# Redesigning a minibinder against a Campylobacter heavy-metal-associated domain

The target is a heavy-metal-associated domain-containing protein from an unclassified Campylobacter.

Target sequence: MRKILLLSLVCGALFAQREIEIQVGKIHCNLCAASIKFALQKCEGVISVEAKEGEKKAVVIAEDSADTNAMIEALKNAKYEKAKILSIKQK

Starting binder: SHHQQQQKQQIRNIVAQIKAKVRLARRLFEARPDMKKAKKVAKRLADFDDFFPYVEEELKKVNSSRKLAAMIEIAQSALGGADQLLQMIRND

All structures and binding outcomes here reflect a computer model's view of each variant's interface, not measurements.

## Glutamine in place of Gly81

The starting binder is the first template, the design that each mutant is built from and compared with. Its Gly81, in helix 3, just grazes target Asn30 and Leu31.

With glutamine here, the binder is predicted to rank far below the template. The model finds no reliable binding pose, possibly because the helix lies too close to the target to fit a long side chain.

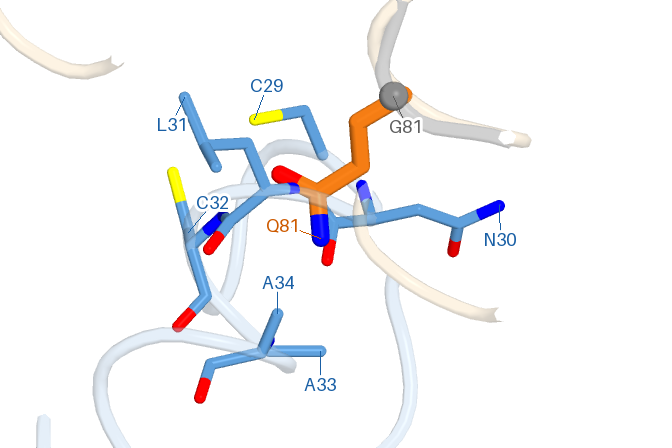
Glutamine (orange) in place of Gly81 (gray), overlaid on the template's pose near target Asn30 and Leu31 (blue). Here and below, any dashes link polar atoms that lie close in one sampled model; the text goes by what most predictions agree on, which may be fewer bonds.

## Glutamine in place of Arg66

Binder Arg66, in helix 3, hydrogen-bonds to the backbone of target Val46.

I'd call glutamine a predicted winner for binding, and this mutant becomes the template. Gln66 makes no consistent contact with the target in this structure, so the contacts don't explain the gain.

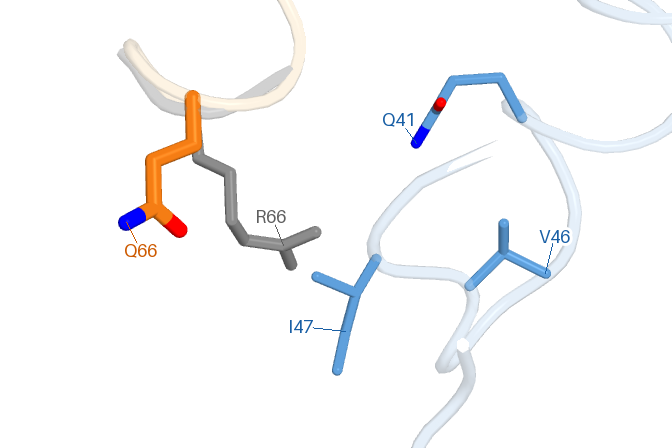
Glutamine in place of Arg66, with target Gln41, Val46 and Ile47.

## Glutamate in place of Gln84

Binder Gln84, in helix 3, rests against target Asn30 and hydrogen-bonds both to that residue's backbone and to target Glu53.

This change seems to hurt predicted binding badly, so Gln84 stays. Glu84 still touches and hydrogen-bonds to Asn30, but it puts a negative charge beside Glu53. Since glutamine and glutamate have nearly the same shape, repulsion is the likely cause.

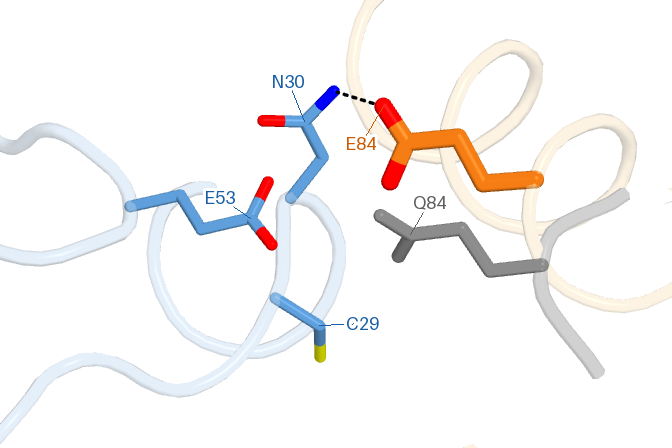
Glutamate in place of Gln84, with target Cys29, Asn30 and Glu53.

## Asparagine in place of Ser77

Binder Ser77, midway along helix 3, touches target Ala34 and hydrogen-bonds to target Lys37.

The computed verdict is destabilizing for binding, and the change is dropped. The binder docks differently, with Asn77 hydrogen-bonding to target Lys42. That shift suggests the amide fits the original site poorly.

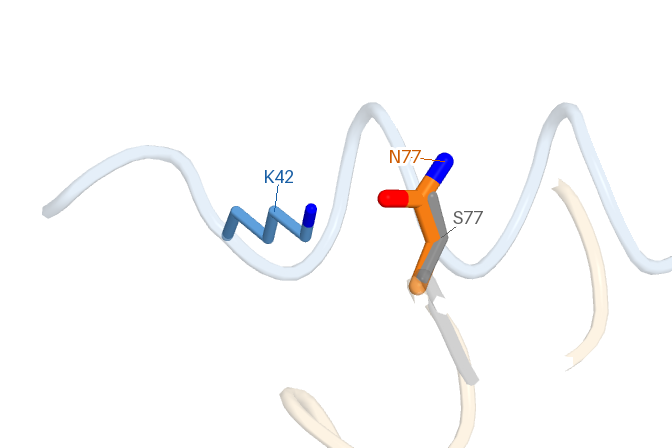
Asparagine in place of Ser77 near target Lys42, with the template overlaid on the new pose.

## Tyrosine in place of Ser77

The same serine, with its contacts to target Ala34 and Lys37, now gives way to an aromatic ring.

The tyrosine change is predicted to help binding and joins the template. Tyr77 lies across target Asn30, Ala33, Ala34 and Lys37. Binder Glu73 also gains a salt bridge to Lys37, while binder Phe51 loses contact with Ala34. The two small alanines probably leave a shallow surface that a broad ring covers well.

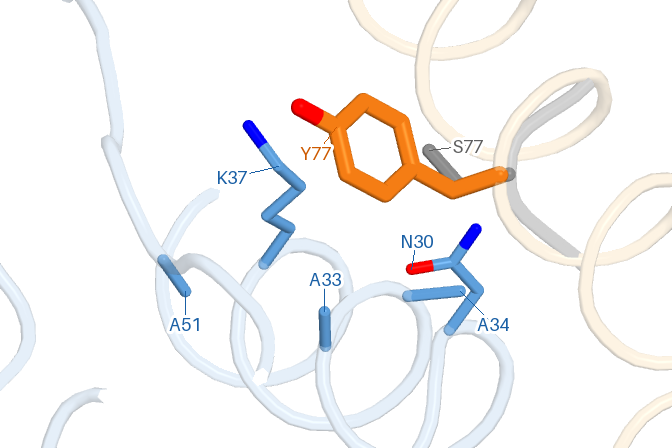
Tyrosine in place of Ser77, with target Asn30, Ala33, Ala34 and Lys37.

## Aspartate in place of Glu58

Binder Glu58, in helix 2, lies against target Phe38 and Lys42. Aspartate has the same charge but is one carbon shorter.

With aspartate, the binder likely ranks far below the template in modelled binding. No dependable pose emerges. Because the charge is unchanged, I suspect lost reach, perhaps along with aspartate's poorer fit in helices.

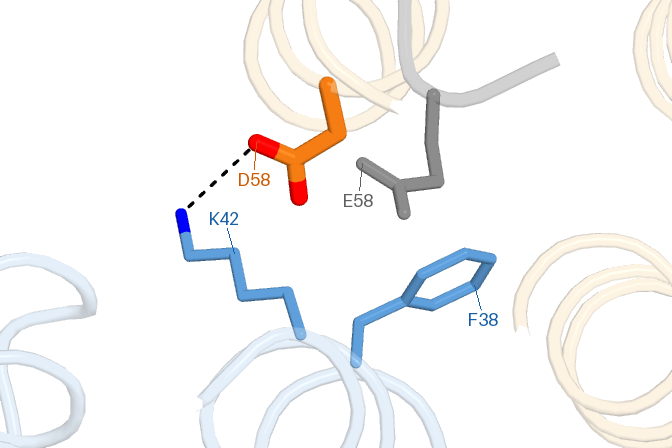
Aspartate in place of Glu58, with target Phe38 and Lys42.

## Serine in place of Lys67

Binder Lys67, in helix 3, only brushes target Gln41 in the current template.

I'd call serine a heavy loser for predicted binding, so the lysine stays. The model cannot place this mutant with confidence. So light a contact hardly explains that, although Lys67 hydrogen-bonds to the Gln41 backbone in the starting design, and serine may be too short to do so.

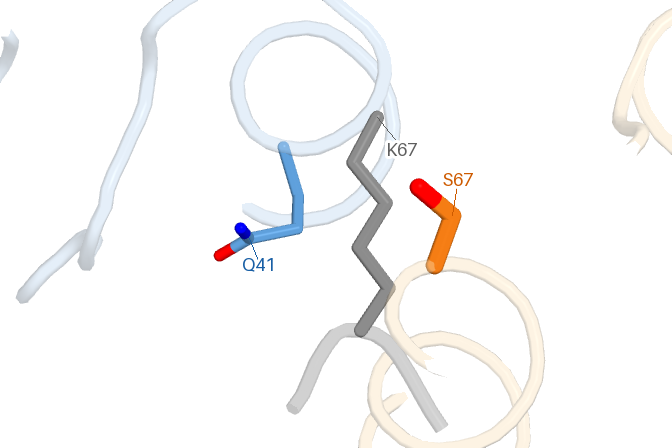
Serine in place of Lys67, with target Gln41.

## Alanine in place of Tyr77

Binder Tyr77 covers target Asn30, Ala33, Ala34 and Lys37. Alanine trims it to a methyl group.

The trim seems to hurt modelled binding severely and is discarded. Ala77 only skims target Asn30, Leu31 and Ala34. Binder Phe51 regains its contact with Ala34, but binder Glu73 loses its salt bridge to Lys37. This supports the idea that the ring's coverage matters.

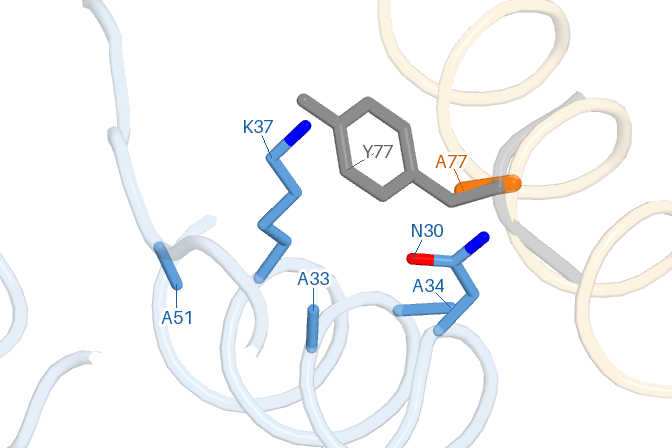
Alanine in place of Tyr77, with target Asn30, Ala33, Ala34 and Lys37.

## Arginine in place of Phe48

Binder Phe48, in helix 2, makes a hydrophobic contact with target Leu31.

The predicted verdict is strongly destabilizing for binding, and Phe48 stays. Arg48 still touches Leu31, and new contacts appear elsewhere, including a salt bridge from binder Glu58 to target Lys42. However, binder Glu73 loses its bridge to target Lys37, and binder Gln84 loses its hydrogen bonds to target Asn30 and Glu53. A charge beside the greasy leucine may unsettle the wider interface.

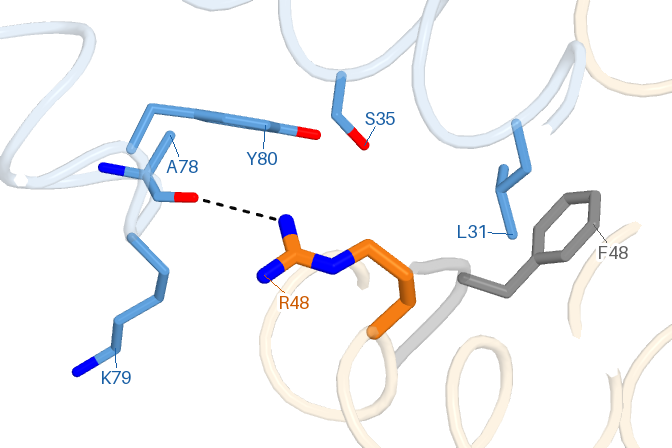
Arginine in place of Phe48 near target Leu31, Ser35 and Tyr80, with the template overlaid on the new pose.

## Glutamate in place of Asp50 and tyrosine in place of Glu58

Both positions are in binder helix 2. Asp50 forms a salt bridge with target Lys79, while Glu58 leans on target Phe38 and Lys42.

The double change is expected to help binding, and both residues enter the template. Glu50 has no lasting target contact, Tyr58 lies against Phe38 and Lys42, and binder Gln66 gains a hydrogen bond to the backbone of target Ile47. A ring plausibly suits phenylalanine and the hydrocarbon stem of lysine, but neither change is tested alone, so the credit can't be divided.

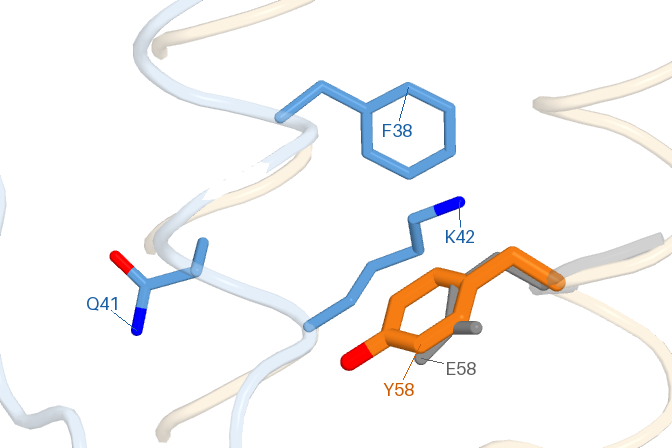
Tyrosine in place of Glu58, with target Phe38, Gln41 and Lys42.

## Glycine in place of Ala20

Binder Ala20 sits in helix 1 and has no regular contact with the target.

With glycine, the binder is predicted to rank about level with the template, which keeps its alanine. Gly20 doesn't engage the target either, which is presumably why little changes.

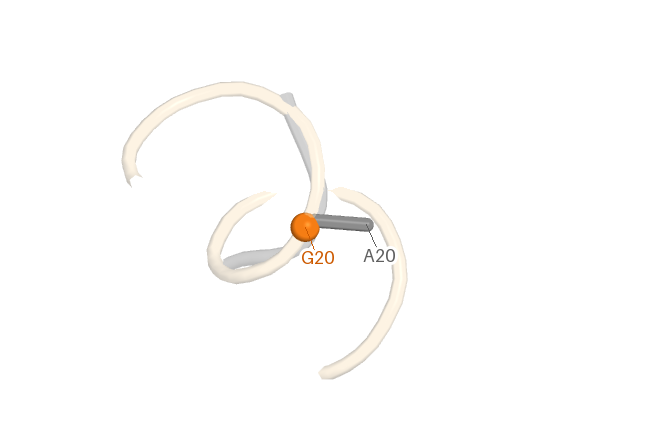
Glycine in place of Ala20, with no target residue nearby.

## Aspartate in place of Glu73

Binder Glu73, in helix 3, forms the salt bridge with target Lys37.

I'd call aspartate roughly neutral for predicted binding, and the template is unchanged. Asp73 keeps the bridge. The flexible lysine can probably accommodate a shorter partner, in contrast to the same shortening at binder position 58.

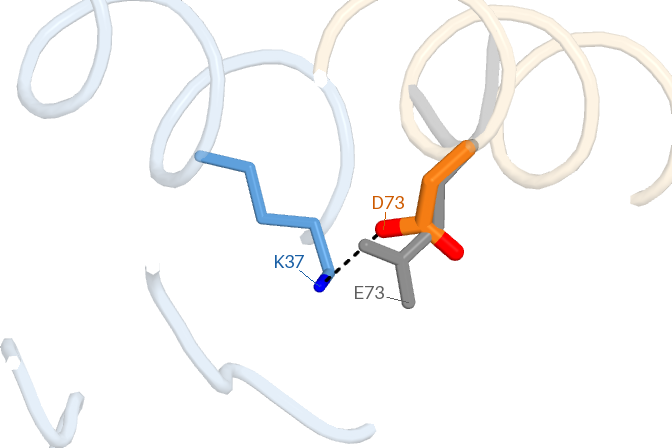
Aspartate in place of Glu73, with target Lys37.

## Glutamate in place of both Tyr58 and Gln84

Binder Tyr58 contacts target Phe38 and Lys42, while binder Gln84 hydrogen-bonds to target Glu53 and the Asn30 backbone.

Together these changes seem to hurt computed binding greatly, and neither is kept. Glu58 touches only Phe38. Glu84 contacts target Cys29 and Asn30 but again sits near the like-charged Glu53. Binder Lys67 also loses its hydrogen bonds to the target backbone. Glu84 was harmful alone in an earlier template, so it probably contributes, but the share due to position 58 is unknown.

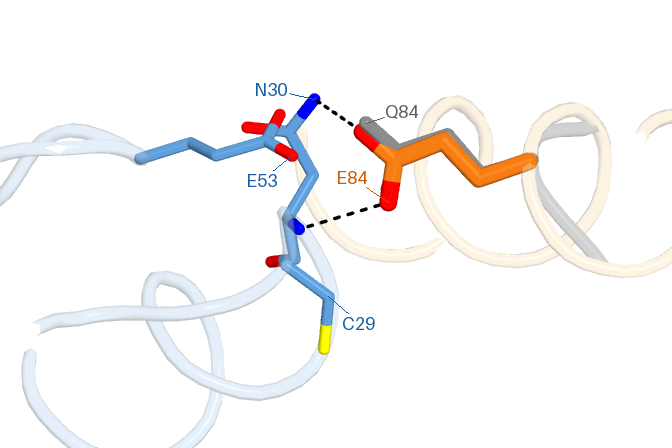
Glutamate in place of Gln84, with target Cys29, Asn30 and Glu53.

## Tryptophan in place of Glu73

Here the binder's salt-bridge partner for target Lys37 becomes a large, uncharged aromatic residue.

The modelled verdict is sharply destabilizing for binding, so Glu73 remains. No trustworthy pose is found. Given that aspartate is tolerated, lost charge, added bulk or both could be responsible.

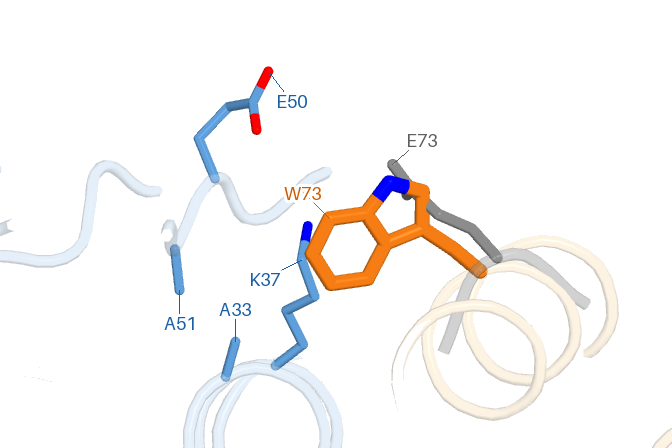
Tryptophan in place of Glu73, overlaid on the template's pose near target Ala33, Lys37, Glu50 and Ala51.

## Glutamate in place of Met71

Binder Met71, in helix 3, nestles against target Phe38.

The glutamate change is predicted to hurt binding and is not kept. Glu71 still meets Phe38, and binder Phe51 picks up a contact with target Ala34. A carboxylate is likely a poorer neighbour for the ring than methionine, since shielding a charge from water is costly.

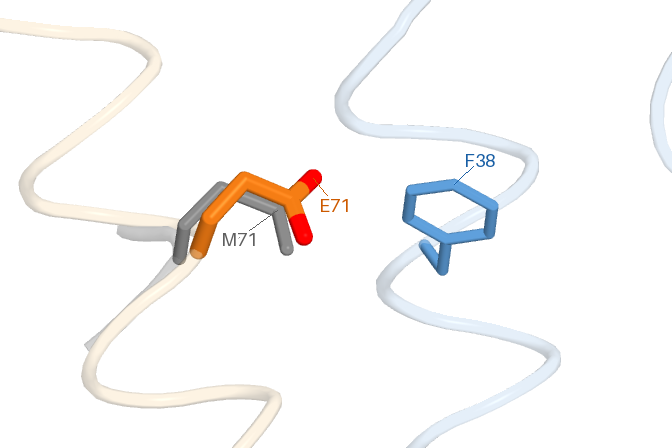
Glutamate in place of Met71, with target Phe38.

## Arginine in place of Lys67

In this template, binder Lys67 hydrogen-bonds to the backbone of target Gln41, Cys43 and Val46.

With arginine, the binder is expected to rank roughly alongside the template, which keeps lysine. Arg67 bonds to the Gln41 and Cys43 backbone, while binder Gln66 loses its bond to target Ile47. Taken with the serine mutant, this suggests the site prefers a long, positive hydrogen-bond donor.

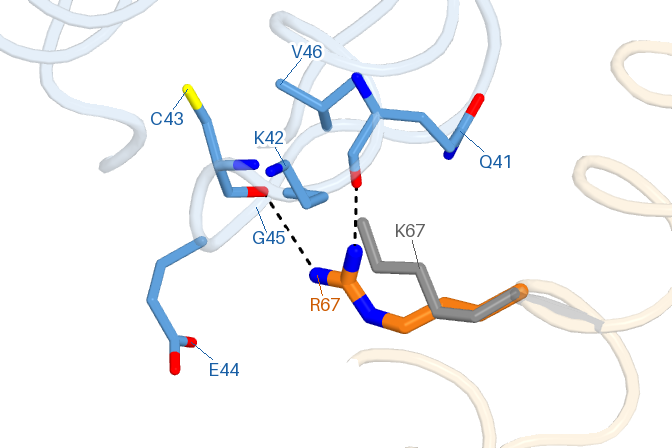
Arginine in place of Lys67, with target Gln41, Cys43 and Val46.

## Glycine in place of Ala20 and alanine in place of Lys39

Neither binder Ala20, in helix 1, nor binder Lys39, in helix 2, holds a contact with the target.

The pair seems not to matter much for predicted binding and is not carried forward. The new residues also stay out of the interface, which probably accounts for the result.

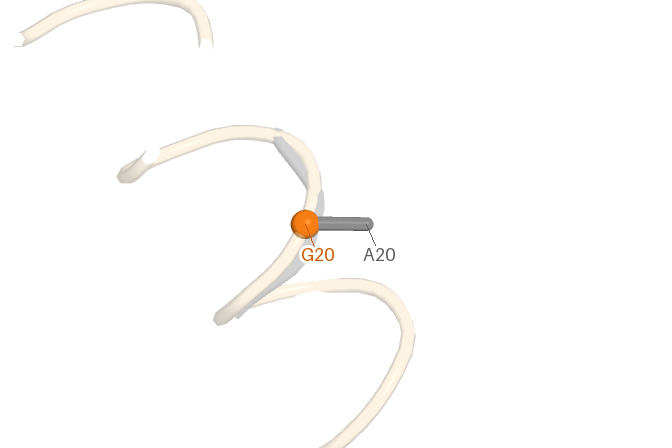
Glycine in place of Ala20, with no target residue in range.

## What the predictions favor against this target

The best design carries glutamate in place of Asp50, tyrosine in place of Glu58, glutamine in place of Arg66 and tyrosine in place of Ser77. It is predicted to bind far better than the starting binder, and its interface is modelled with confidence.

Final binder: SHHQQQQKQQIRNIVAQIKAKVRLARRLFEARPDMKKAKKVAKRLADFDEFFPYVEEYLKKVNSSQKLAAMIEIAQYALGGADQLLQMIRND

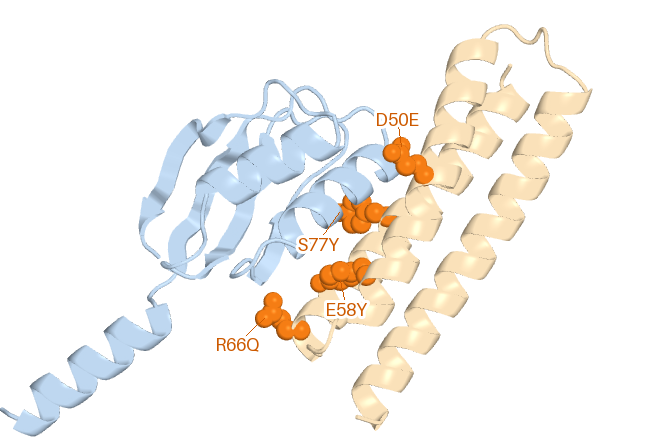
The final complex, with the target pale blue, the binder pale orange and the changed side chains as orange spheres.

The predictions favor a largely hydrophobic face built from binder helices 2 and 3. Binder Phe48 and Phe51 cover target Leu31, while binder Tyr54, Val55, Tyr58, Met71 and Ile74 gather around target Phe38. At binder position 77, a broad ring over target Ala33 and Ala34 is the best option tried.

Around that face, they favor matched polar groups on the binder: a long, positive donor at 67 for the target backbone near Gln41, either acid at 73 for target Lys37, and a neutral amide at 84 for target Asn30 and Glu53.

The same predictions argue against putting charges at hydrophobic binder positions 48 and 71, an acid at 84, or short side chains at 58 and 67. They also disfavor a bulky ring at 73 and alanine or asparagine at 77, and suggest that position 81 is safest left as glycine.